The target is Trigger factor C-terminal domain-containing protein from Dorea.

Target sequence: MAPKESAADTRRYFLQTAFLQKAVEASKIKVSKKEAEKWAQKMMRAMDRQLANNGEDFEKYYEGTGTTEKELMDEFIKEAEKQLKSRMVLYEIAREQNILEH

Starting minibinder sequence: SEEVEREFEEIYQELLAIARALLVYGGTRENIEEAMEKVNAFLRKVAEVKEGLPEIWKKFLHRGIMLLAALAALLD

All structures and binding effects here are computational predictions, not experimental measurements.

## Design 1

Q: Which direction does predicted affinity move when the starting binder receives Ala17Ser, Trp57Gln and Ala69Tyr?

A: Sharply downward. Originally, Ala17 rests on target Phe14, Trp57 on target Gly64, and Ala69 among target Met43, Met47 and Phe76. Tyrosine may overfill that hydrophobic spot, but the variant cannot be placed reliably. The start remains the parent sequence.

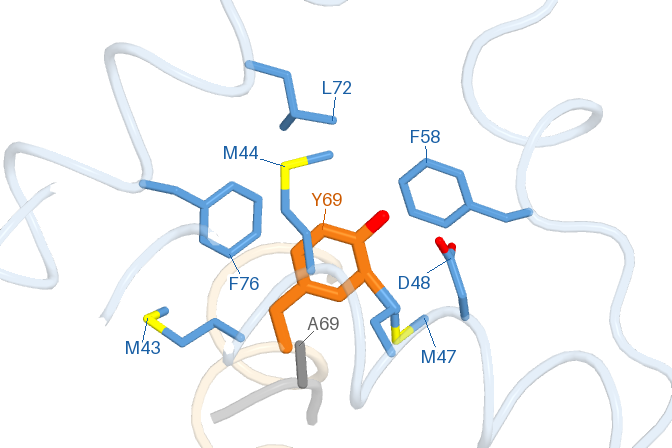
Ala69Tyr near target Met43, Met47 and Phe76, with the old side chain gray, the new one orange and target residues blue. Only one of the repeated predictions is pictured each time, with dashes for its possible hydrogen bonds; the text follows the consensus of the predictions, so the two can differ.

## Design 2

Q: What is the expected affinity change with Leu23Phe, Ala70Leu and Ala73Glu?

A: A decrease. In the parent sequence, Leu23 meets target Gln83, Ala70 grazes target Met43 and Gln83, and Ala73 lies against target Lys42 and Met43. With no dependable model of the new complex, the cause is unresolved.

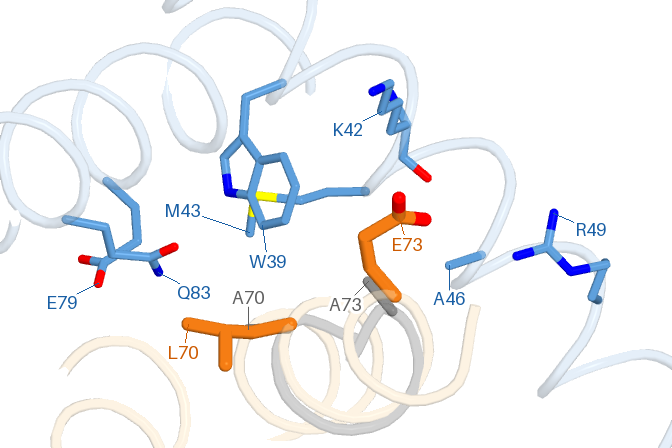
Ala73Glu and Ala70Leu beside target Lys42, Met43 and Gln83.

## Design 3

Q: Judge His62Thr, Ala69Leu and Ala70Met together: does predicted binding drop?

A: Yes, it drops. The edits replace a histidine touching target Glu75 and enlarge two alanines near target Met43. Crowding at binder position 69 is plausible, though the new contacts are uncertain.

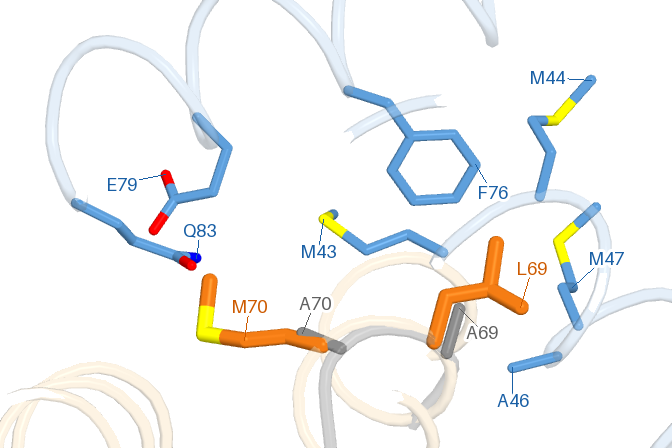
Ala69Leu and Ala70Met, overlaid on the earlier pose, near target Met43, Met47 and Phe76.

## Design 4

Q: Does His62Arg with Ala72Tyr improve modelled binding?

A: No, it is about the same. Arg62 turns histidine's packing against target Glu75 into a salt bridge and hydrogen-bonds to target Thr67. Tyr72 settles onto target Ala46 and Gln50, which alanine only brushes. These added contacts bring no clear benefit, and neither edit is kept.

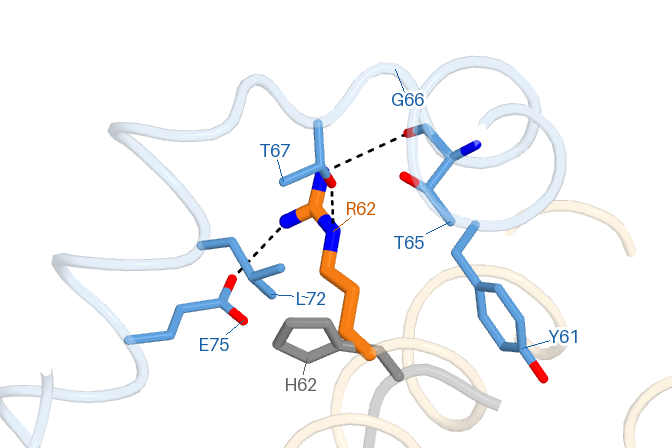
His62Arg beside target Thr67 and Glu75.

## Design 5

Q: Which direction does computed binding move with Asn31Leu?

A: It stays essentially flat. Asn31, on binder helix 2, hydrogen-bonds to the backbone of target Pro3, whereas leucine only skims target Glu5. That bond appears dispensable.

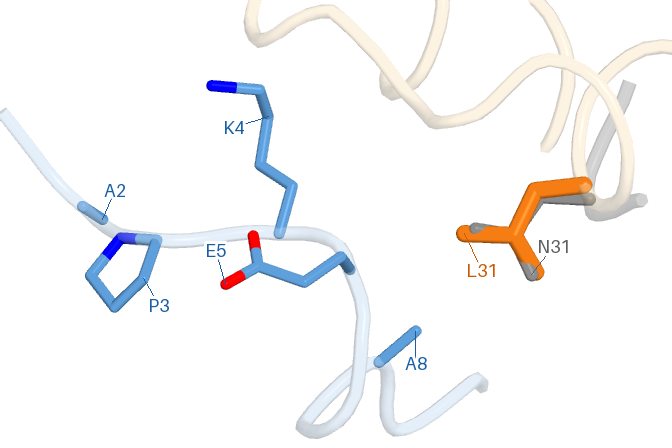
Asn31Leu near target Pro3 and Glu5.

## Design 6

Q: Which way does predicted affinity move with Gln13Ile, Asn31Trp and Glu34Arg?

A: It stays roughly put. Trp31 trades the hydrogen bond for packing against target Ala2 and Pro3. Binder position 13 loses a faint touch on target Phe14, and position 34 has no lasting contact either way, suggesting both are peripheral.

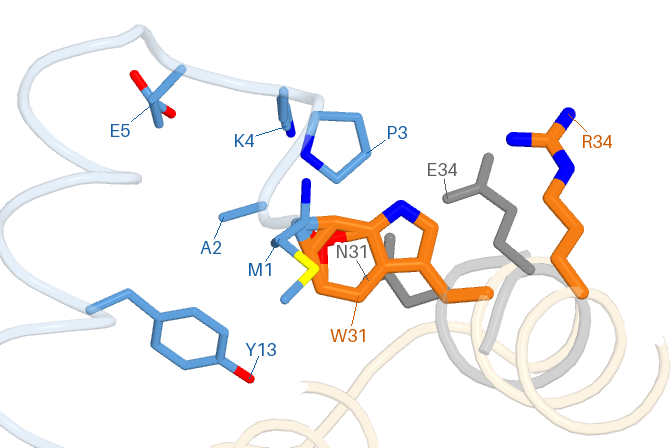
Asn31Trp and Glu34Arg near target Ala2, Pro3 and Glu5.

## Design 7

Q: What affinity change is expected from Ala21Thr, Lys58Gln and Ala72Ile?

A: A decrease. Beforehand, Ala21 sits against target Tyr13, Lys58 hydrogen-bonds to the backbone of target Thr65, and Ala72 hardly engages the target. Disturbing either of the first two contacts could matter, but the variant's placement is too uncertain to tell.

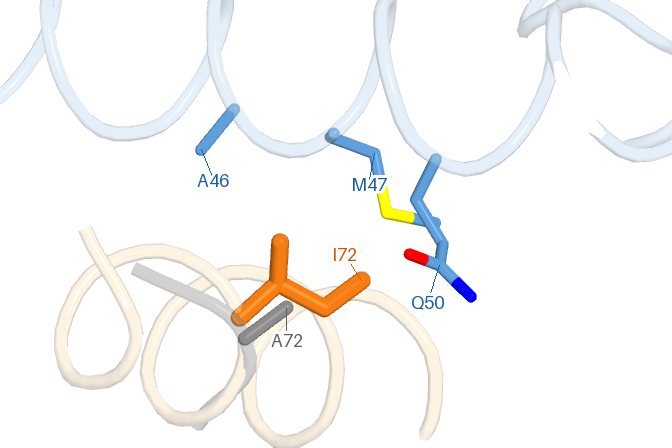
Ala72Ile beside target Ala46, Met47 and Gln50.

## Design 8

Q: Judge Asn31Tyr: does modelled binding drop?

A: No, it holds steady. Tyrosine gives up the bond to target Pro3 and leans on target Glu5. Binder position 31 seems tolerant, since leucine also makes little difference. The parent sequence keeps asparagine.

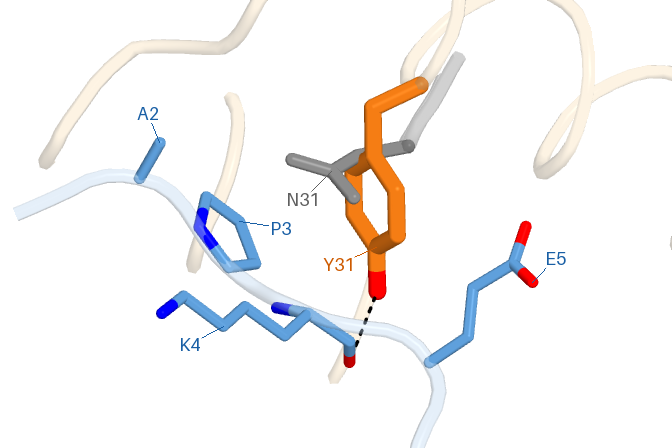
Asn31Tyr near target Pro3 and Glu5.

## Design 9

Q: Do Ala17Leu, His62Asn and Met66Tyr improve predicted binding?

A: No, they are a regression. Ala17 and His62 originally touch target Phe14 and Glu75 respectively, while Met66 lies across target Glu75, Phe76 and Glu79. A rigid ring may fit there less well than flexible methionine, but no trustworthy pose supports this.

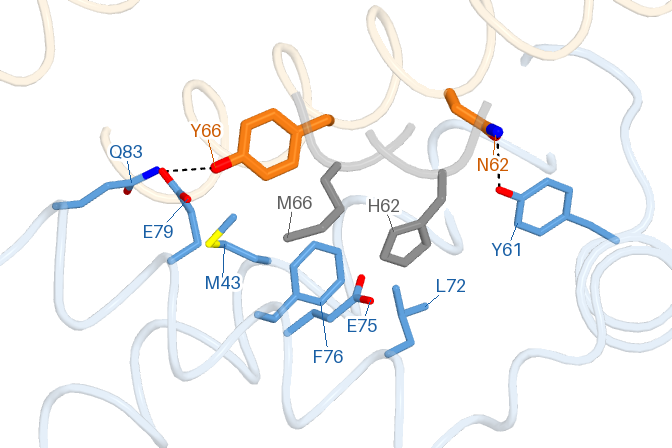
Met66Tyr and His62Asn near target Glu75, Phe76 and Glu79.

## Design 10

Q: Which direction does computed binding move with Ala21Val and Ala69Trp?

A: Steeply downward. Both edits enlarge alanines already in contact, one facing target Tyr13 and the other target Met43, Met47 and Phe76. The new arrangement is unclear, but another loss with bulk at binder position 69 suggests limited room.

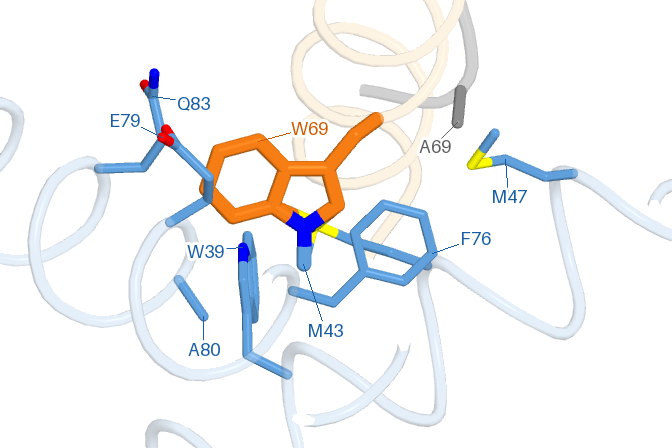
Ala69Trp among target Met43, Met47 and Phe76.

## Design 11

Q: Which direction does predicted affinity move with Leu61Tyr?

A: Strongly upward. On binder helix 3, leucine touches only the target's own Tyr61, while tyrosine also reaches target Thr65. The larger ring probably covers this partly aromatic, partly polar surface better.

Elsewhere, binder Lys38 gains a salt bridge to target Glu5, binder His62 a hydrogen bond to target Glu75, and binder Ile65 contact with target Leu51. This design becomes the parent sequence.

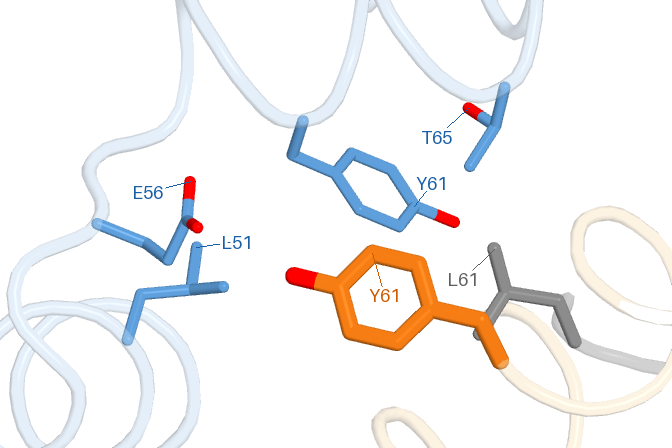
Leu61Tyr beside target Tyr61 and Thr65.

## Design 12

Q: What is the expected affinity change with Tyr61Leu, Ala69Ile and Ala72Phe?

A: A large decrease. The design undoes the helpful tyrosine and adds bulk where Ala69 meets target Met47 and Phe76, and where Ala72 meets target Gln50. The reversal probably contributes, though no reliable complex emerges.

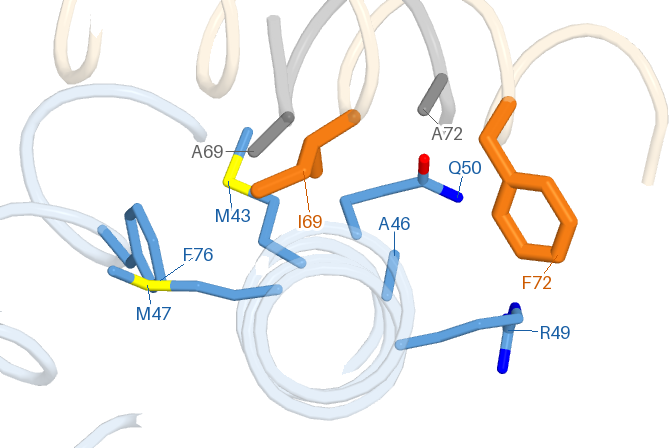
Ala69Ile and Ala72Phe near target Met47, Gln50 and Phe76.

## Design 13

Q: Judge Leu23Asn with Asn40Lys: does predicted binding drop?

A: No, it climbs. Asn23, on binder helix 1, retains contact with target Gln83 and a backbone hydrogen bond to target Arg87, and adds another bond to that arginine. Lys40 just grazes target Gln50, where asparagine has no lasting contact. The polar site around binder position 23 may prefer something less bulky and greasy than leucine, but neither edit is tested alone. Both enter the parent sequence.

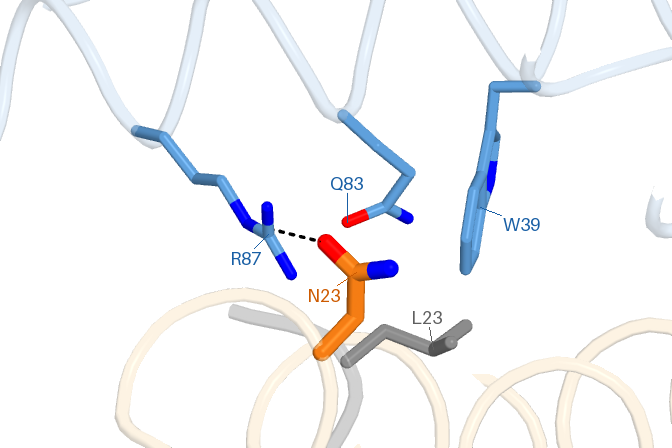
Leu23Asn beside target Gln83 and Arg87.

## Design 14

Q: Does Leu68Tyr represent an improvement in modelled binding?

A: No, a regression. Both side chains lie against target Gln50. Although some contacts appear elsewhere, binder Ala69 loses target Phe76, so the ring may shift how helix 3 sits. Leucine stays.

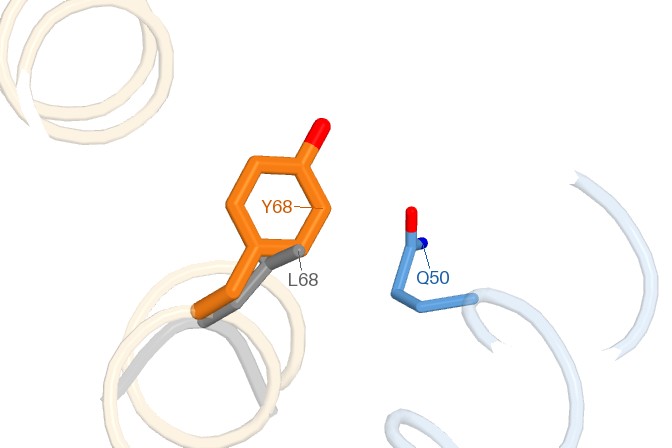
Leu68Tyr beside target Gln50.

## Design 15

Q: Which direction does computed binding move with Ala17Gln and Tyr25Phe?

A: Nowhere to speak of. Gln17 loses alanine's contact with target Phe14, while Phe25 preserves tyrosine's with target Leu90. The hydroxyl seems unnecessary here, and neither edit is retained.

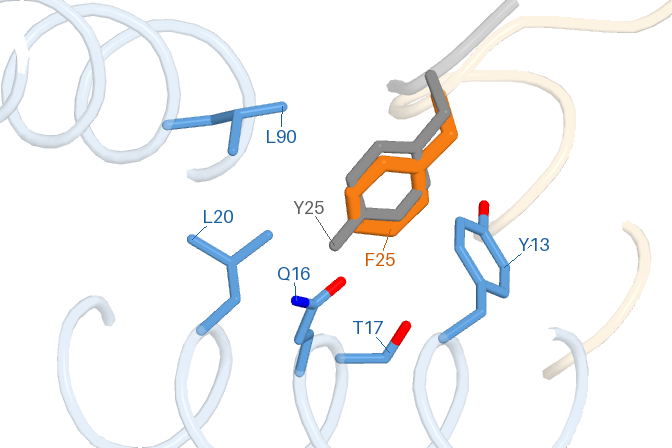
Tyr25Phe near target Gln16 and Leu90.

## Design 16

Q: Which way does predicted affinity move with Tyr25Glu, Asn31Glu and Lys40Tyr?

A: Far downward. Glu25 scarcely reaches target Leu90, and Glu31 loses a faint touch on target Met1. Tyr40 gains hydrogen bonds to target Gln50 and Asn54. Replacing a ring with a charge beside hydrophobic Leu90 may outweigh those gains, though the edits are not separated.

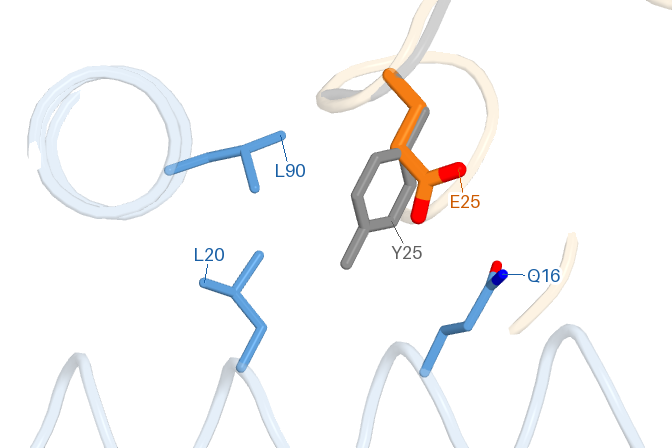
Tyr25Glu near target Gln16, Leu20 and Leu90.

## Design 17

Q: What affinity change is expected from Ala21Ser, Lys58Tyr and Leu68Phe?

A: A large decrease. The local contacts do not explain it: Ser21 adds a hydrogen bond to target Tyr13, Tyr58 adds one to target Thr67, and Phe68 adds packing with target Met47 and Phe58. The cost may lie elsewhere, as binder Arg20, Tyr61 and Ile65 lose target Glu79, Thr65 and Leu51 respectively.

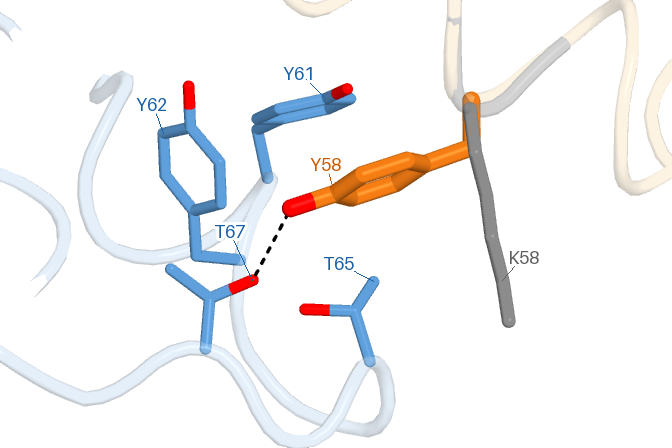
Lys58Tyr near target Thr65 and Thr67, with the old binder overlaid on the new pose.

## Design 18

Q: Judge Arg20Asn with His62Arg: does modelled binding drop?

A: Yes, it drops. Asn20 touches target Thr17 but forfeits arginine's salt bridge to target Glu79. Arg62 exchanges hydrogen bonds to target Tyr61 and Glu75 for a salt bridge to the latter. Binder Tyr61 also loses target Thr65, and binder Asp76 loses target Arg49. Since His62Arg appears harmless in Design 4, Arg20Asn is the likelier cause.

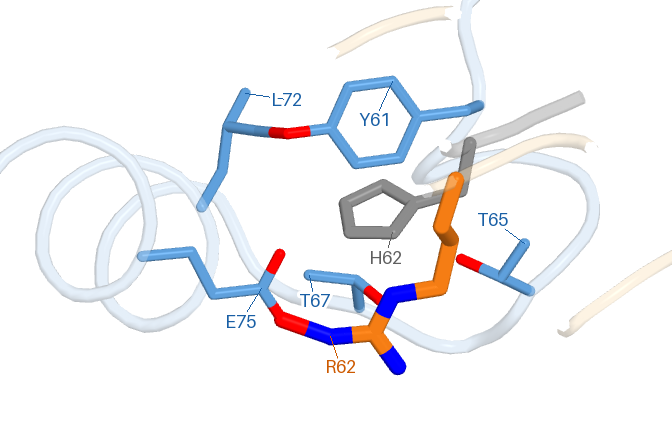
His62Arg near target Tyr61, Thr65 and Glu75.

## Design 19

Q: Do Asn23Ala, Ile65Met and Ala70Met improve predicted binding?

A: Yes, they bring an improvement. Met70 lies against target Met43 and Glu79, where alanine only brushes Met43. Met65 keeps target Leu51 and Tyr61 but releases target Met47. Ala23 loses the side-chain bond to target Arg87 while retaining the backbone one. Filling space at binder position 70 may help, but the credit belongs to the set, and all three edits are kept.

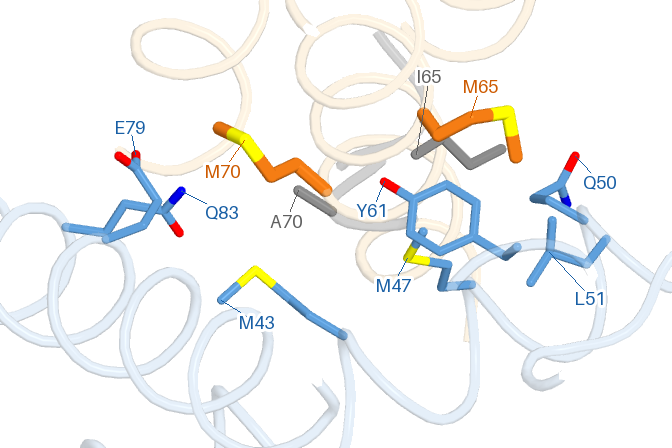
Ile65Met and Ala70Met near target Met43, Leu51, Tyr61 and Glu79.

## What this target wants

Design 19 is the best overall, with predicted binding far stronger than the start. It carries Leu23Ala, Asn40Lys, Leu61Tyr, Ile65Met and Ala70Met.

Final sequence: SEEVEREFEEIYQELLAIARALAVYGGTRENIEEAMEKVKAFLRKVAEVKEGLPEIWKKFYHRGMMLLAMLAALLD

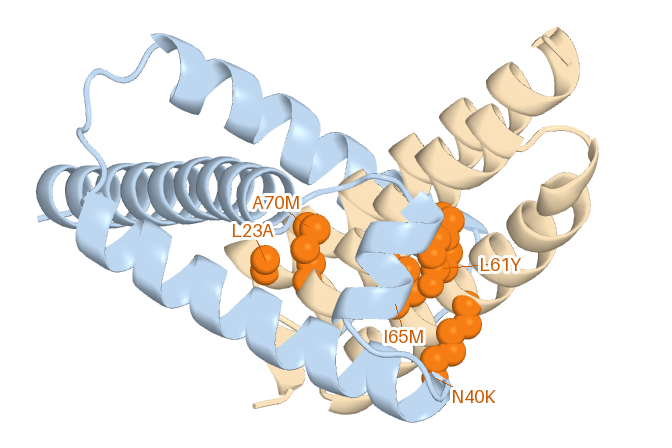
The final complex, with the target pale blue, the binder pale orange and side chains that differ from the start as orange spheres.

The predictions most clearly favor tyrosine at binder position 61, against target Tyr61 and Thr65. Further along helix 3, evidence from combined edits favors flexible methionines at 65, 66 and 70, around a small Ala69 facing target Met47 and Phe76. On helix 1, it favors Arg20 for pairing with target Glu79, alanine at 21, a compact residue at 23 and an aromatic ring at 25 against target Leu90. Binder position 31 accepts varied side chains.

The predictions disfavor tyrosine at binder position 68 and, less certainly, phenylalanine there, bulk at 69 and a negative charge at 25. They favor preserving the central packing over adding hydrogen bonds at its expense.